Designing a minibinder for a YkgJ family protein

The target is a bacterial YkgJ family cysteine cluster protein, or possibly one domain of it.

Target sequence: MLDDSQCAPYKRIIIKLEDVRAEAKKNEKENFKFRTFLKCHANEDELDKQFLRLHKEFFADYDCSKCRNCCKMYKGSVPAEDIDRDAQYLEITPEQFIDTYLEKEEYGMNYQTKHMPCDFLQEDGNCKLGDCKPDSCKKYPYTDQPERLSSLLSILDTIEICPVAFEIFERLKKEYRFKARR

Starting binder, 63 residues: MKEETEELVRQFKKAVDEFRKKYHFTPEQEDQLDDIYLELSSRPHPEHGRAIRIMERILKEAR

The target's site combines loop residues E106 to N110, a region around Y142 and S154, and a basic patch at R35 and K39. Every structure and outcome here comes from computational prediction, not experiment. Substitutions always refer to the binder, and the starting binder is the first working design.

1. Q: Would I36->E/I52->E tighten or loosen the grip on the target? A: Loosen it greatly, the prediction says. Binder I52, in helix 3, rests against target Y107, while I36, in helix 2, grazes target L153. The variant has no reliable pose. Placing charges beside these hydrophobic side chains is plausibly costly, and target E106 could also repel the new E52.

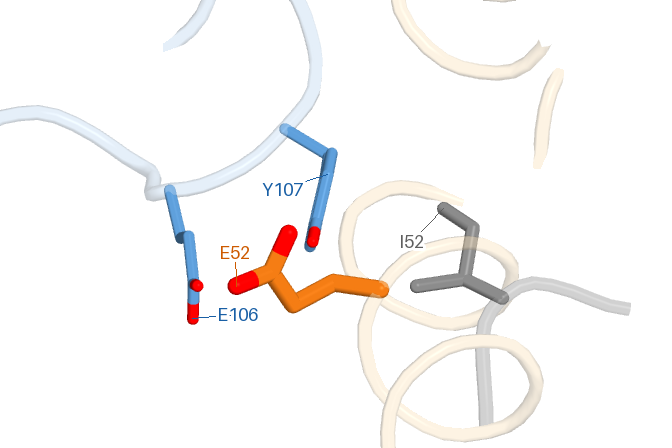
I52->E near target E106 and Y107, overlaid on the earlier pose, with the old side chain gray, the new one orange and target residues blue. These views use one predicted model apiece and draw its polar contacts as dashes; the text counts only contacts that most of the models share.

2. Q: Is A51->V/R53->F an upgrade? A: No, a predicted downgrade. Both positions lie in helix 3, with A51 brushing target L153 and R53 brushing target Y74 and D157. The variant finds no dependable placement. Valine adds bulk and phenylalanine removes a positive charge near an acid, but such faint original contacts explain little.

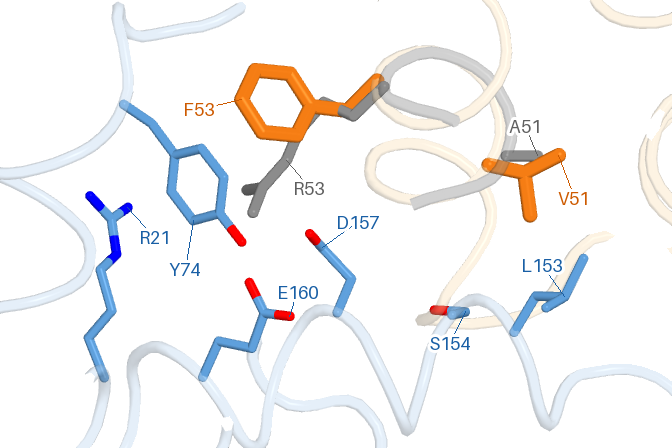
R53->F and A51->V near target Y74, L153 and D157, overlaid on the earlier pose.

3. Q: Does R53->L/M55->Y make the binder–target association less stable? A: Yes, the modelled association becomes less stable, and the pose is uncertain. Flexible M55, in helix 3, lies against target Y107, where a rigid ring may fit less easily. Position 53 again loses its charge near target D157, so either substitution could be responsible.

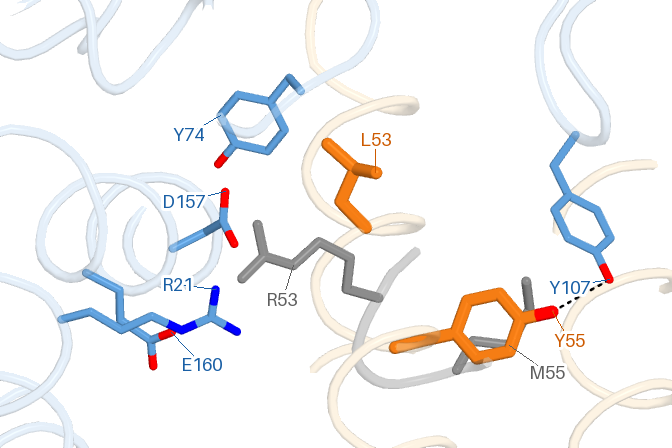
R53->L and M55->Y with target Y74, Y107 and D157.

4. Q: Quick sanity check on E3->D/R50->K: gain, loss, or wash? A: A predicted loss. E3, in helix 1, touches target M109, and R50, in helix 3, touches target D157. Both substitutions keep the charge but shorten the reach, and no trustworthy pose emerges. Preserving charge does not guarantee preserving fit.

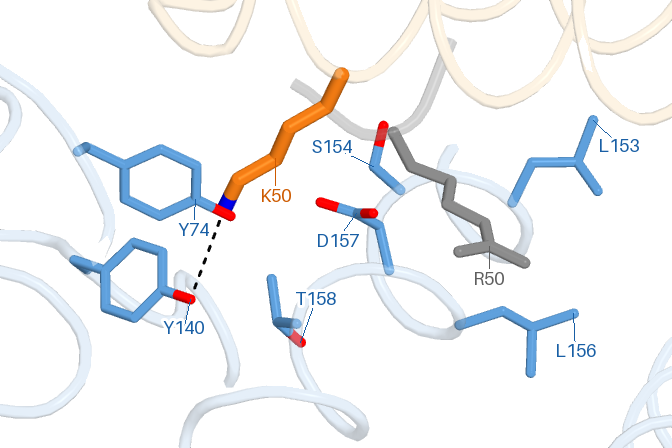
R50->K with target Y74, S154 and D157.

5. Q: Does R43->T/E47->S make the binder bind the target better? A: No, it is predicted to bind worse. Binder loop residue R43 forms a salt bridge with target E147 and a hydrogen bond to S150. E47, in helix 3, pairs with target R148, hydrogen-bonds to S151 and S154, and leans on Y142. Short, neutral replacements cannot supply those salt bridges, which may explain why the pose becomes unclear.

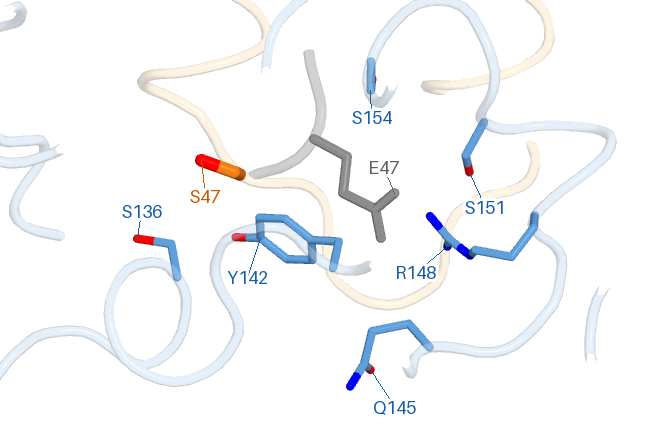
E47->S with target Y142, R148, S151 and S154.

6. Q: Would Q11->L/E47->Q strengthen or weaken the hold on the target? A: Weaken it, in the model, leaving no convincing pose. Q11, in helix 1, sits against target Y107 and hydrogen-bonds to the backbone of G108, a bond leucine's side chain cannot make. Glutamine at 47 keeps glutamate's shape but lacks the charge for target R148. Either loss could matter.

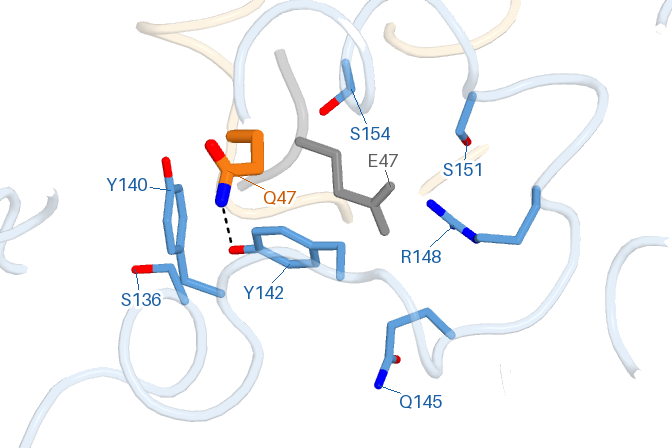
E47->Q with target Y142, R148 and S154.

7. Q: Is H45->Y/R50->Q an upgrade? A: No, more of a predicted sidegrade. Binder loop position 45 makes no lasting target contact with either side chain. Where R50 leaned on target D157, Q50 hydrogen-bonds to it and touches S154. Binder D31 and D35 gain salt bridges to target R35 and K39, respectively, and Q32 replaces E39 against target L153. These extra contacts bring no clear benefit, and the working design stays.

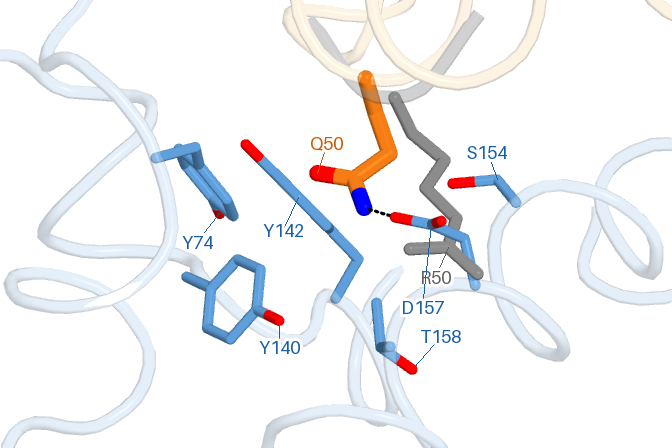
R50->Q with target S154 and D157, the old binder overlaid on the new pose.

8. Q: Does R43->Y/R57->H make the association less stable? A: Yes, computed stability falls, and the binder's placement is doubtful. R57, in helix 3, has no regular target partner in the working design. Tyrosine cannot reproduce the salt bridge from R43 to target E147, making that the more visible cost, though not a proven cause.

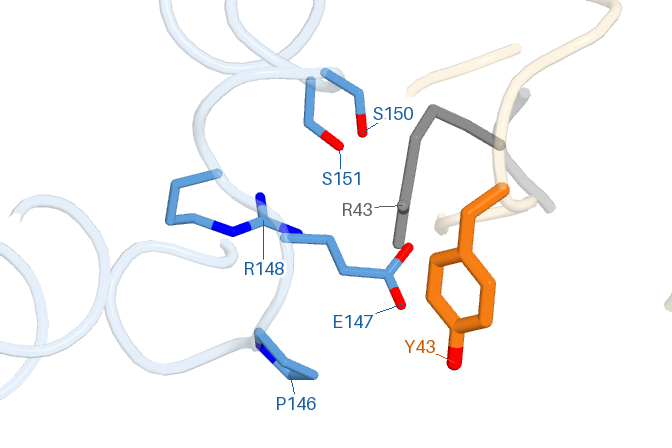
R43->Y near target E147 and S150, overlaid on the earlier pose.

9. Q: Is E7->L/R43->L a gain, a loss, or a wash? A: A predicted loss, without a settled pose. E7, in helix 1, lies against target M109, a seemingly reasonable neighbour for leucine. Leucine at 43, however, can bond with neither target E147 nor S150 through its side chain. Every R43 replacement so far fares worse, but always alongside another substitution.

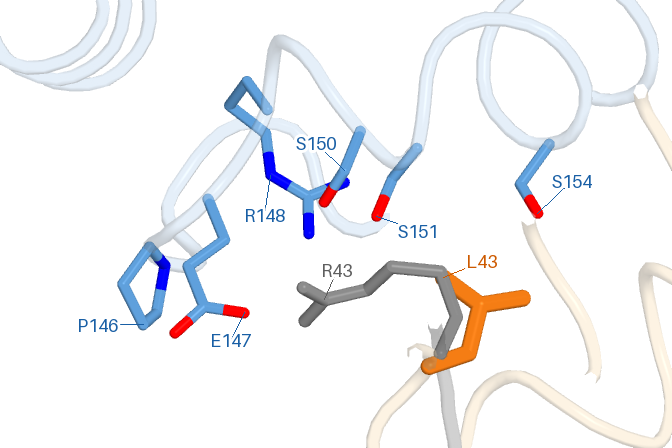
R43->L with target E147 and S150.

10. Q: Does E3->Q/H45->Y improve binding? A: No, predicted binding is worse, and no firm pose results. E3 loses its charge beside target M109, while H45 has no steady contact to lose. Tyrosine at 45 is tolerated in variant 7, which casts suspicion on E3->Q, but the contacts offer no clear explanation.

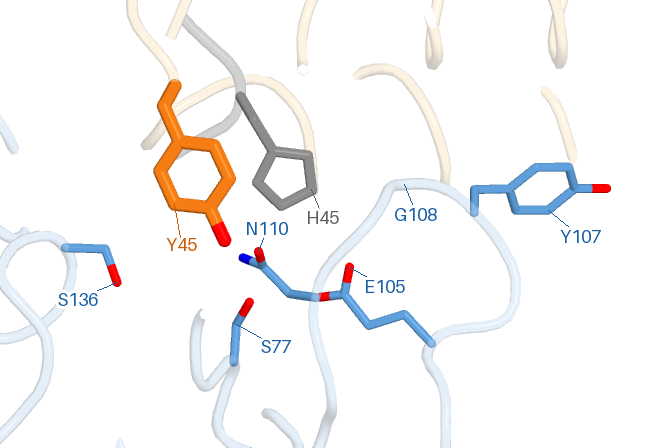
H45->Y with target S77, Y107 and S136, overlaid on the earlier pose.

11. Q: Would A15->R/R50->Q tighten or loosen the grip? A: Tighten it greatly, by prediction. Position 15, in helix 1, only skims target Y107 before and after. Q50 keeps R50's contact with target D157, adds Y74, Y142 and S154, and hydrogen-bonds to Y74. A neutral amide may suit this aromatic, polar surface, yet the same Q50 brings no net gain in variant 7, so the credit stays with the pair. Binder E4, D35 and E39 gain polar links to target N110, K39 and S154, respectively, while E39 stops resting on L153 and E56 on Y107. This becomes the working design.

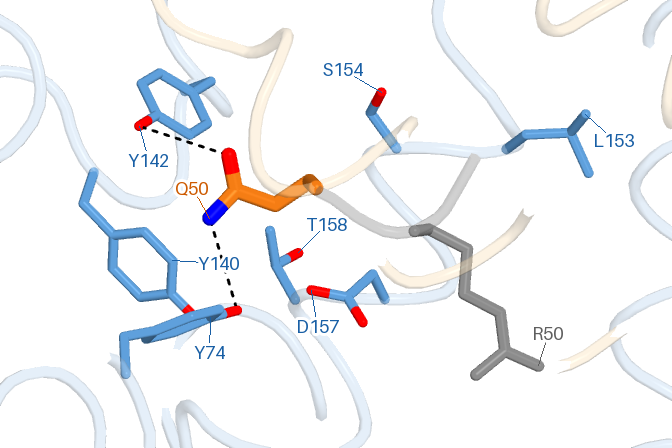
R50->Q with target Y74, Y142, S154 and D157.

12. Q: Is P46->L/A51->S an upgrade? A: Yes, a predicted upgrade. In the binder's loop, P46 nestles against target S136, K139 and Y142, with a backbone hydrogen bond to Y142. Leucine keeps all of this and also reaches Q145, perhaps filling the space better. Position 51 just grazes target S154 either way. Binder D31 gains a salt bridge to target R35, E39 trades its hydrogen bond to S154 for one to the L153 backbone, and E4 loses its bond to N110. Both substitutions are carried forward.

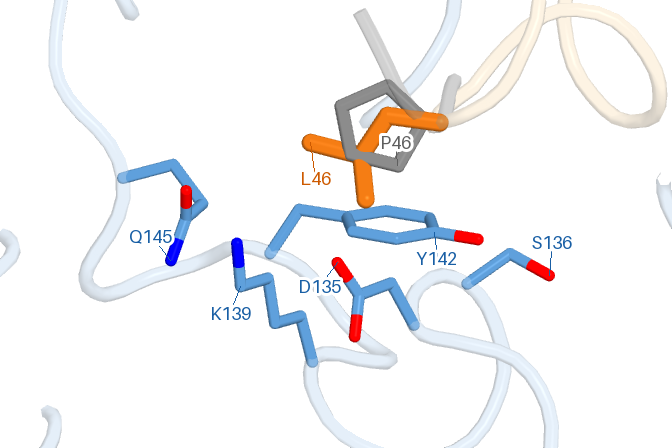
P46->L with target S136, K139, Y142 and Q145.

13. Q: Does D31->E/I52->L make the association less stable? A: No, the modelled association becomes more stable. Position 31, in helix 2, keeps its salt bridges to target R35 and K39, and position 52 stays against target Y107. Binder Q50 additionally meets target Y140. With contacts so similar, the cause is uncertain, though glutamate and leucine generally favor helices more than the residues they replace. Both join the working design.

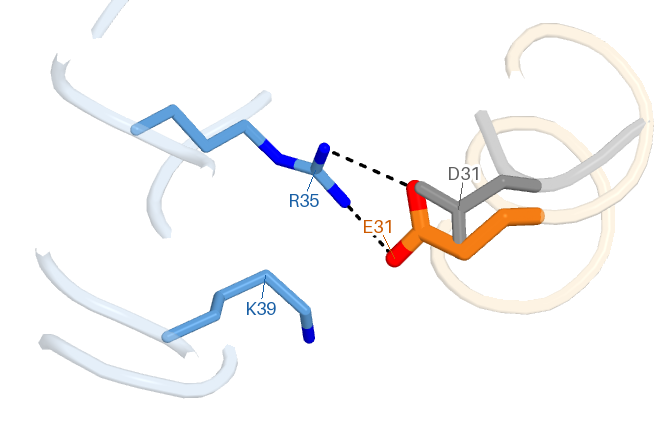
D31->E with target R35 and K39.

14. Q: Quick check on S42->V/G49->H: gain, loss, or wash? A: A large predicted loss. Position 42, in helix 2, stays clear of the target. G49, in helix 3, has no steady contact, whereas histidine touches target S77 and hydrogen-bonds to Y142. Binder R15, Q50 and R53 also gain contacts, but L46 loses its backbone bond to target Y142, E47 its packing with S154, and L8 its contact with Y107. The added bulk may unseat more valuable interactions.

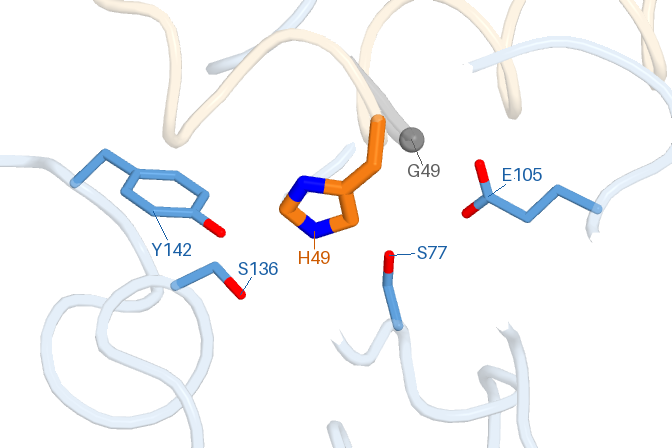
G49->H with target S77 and Y142.

15. Q: Does Q11->I/L46->P make the binder bind better? A: No, it is expected to bind far worse. Isoleucine stays against target Y107 but gives up the hydrogen bond to G108. Proline keeps the backbone bond to target Y142 but loses leucine's packing with D135, K139, Y142 and Q145. Binder L8 also parts from target Y107, and Q50 from Y74 and Y140. This fits variant 12 in suggesting that leucine suits position 46, although Q11->I may contribute too.

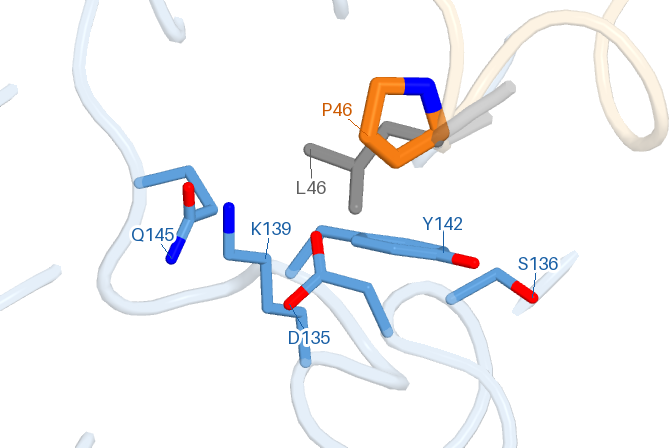
L46->P with target D135, K139, Y142 and Q145.

16. Q: Would E28->R/H45->E tighten or loosen the grip? A: Loosen it sharply, in the prediction, with no credible pose left. Neither binder E28, in helix 2, nor H45 holds a steady target contact, so lost contacts cannot explain this. A new positive charge toward the target's basic patch could be unfavorable, but that is conjecture.

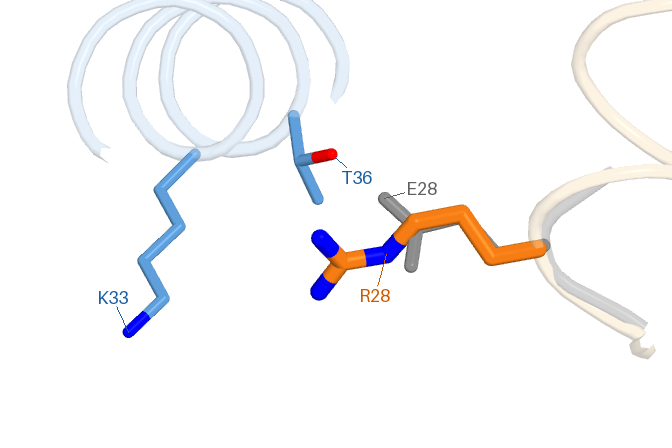
Binder E28->R near target K33 and T36, overlaid on the earlier pose.

The best design is variant 13, carrying A15->R/D31->E/P46->L/R50->Q/A51->S/I52->L. It is predicted to be far better than the start, with a confidently modelled interface.

Final sequence: MKEETEELVRQFKKRVDEFRKKYHFTPEQEEQLDDIYLELSSRPHLEHGQSLRIMERILKEAR

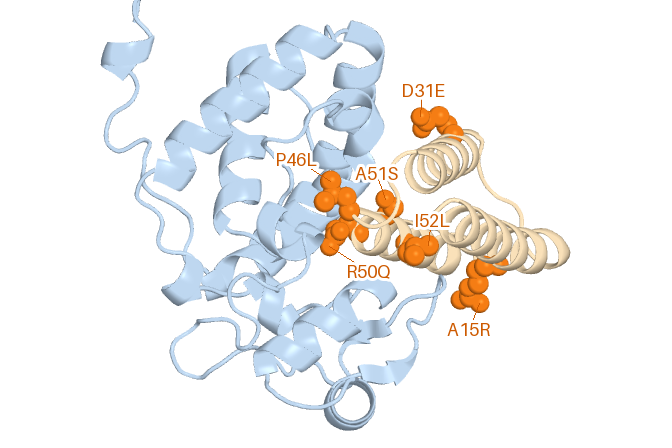
The final complex, with the target pale blue, the binder pale orange and side chains that differ from the start as orange spheres.

Although paired substitutions leave individual credit uncertain, the predictions favor three contact regions. Around target Y142, they favor leucine at binder position 46, a glutamate at 47 that pairs with target R148, and glutamine at 50 among the target's tyrosines. Around target Y107, they favor hydrophobic L8, L52 and M55, with Q11 bonding to the target's G108 backbone. Opposite target R35 and K39, they favor acids, supplied by binder E31 and D35.

The predictions also favor retaining binder I36 against target L153 and R53 beside target D157. They argue against acids at binder positions 36 and 52, bulk at 49, and hydrophobic replacements for Q11. Caution extends to binder E28, R43 and H45, which make no steady contact in the final complex yet appear in variants predicted to fare worse.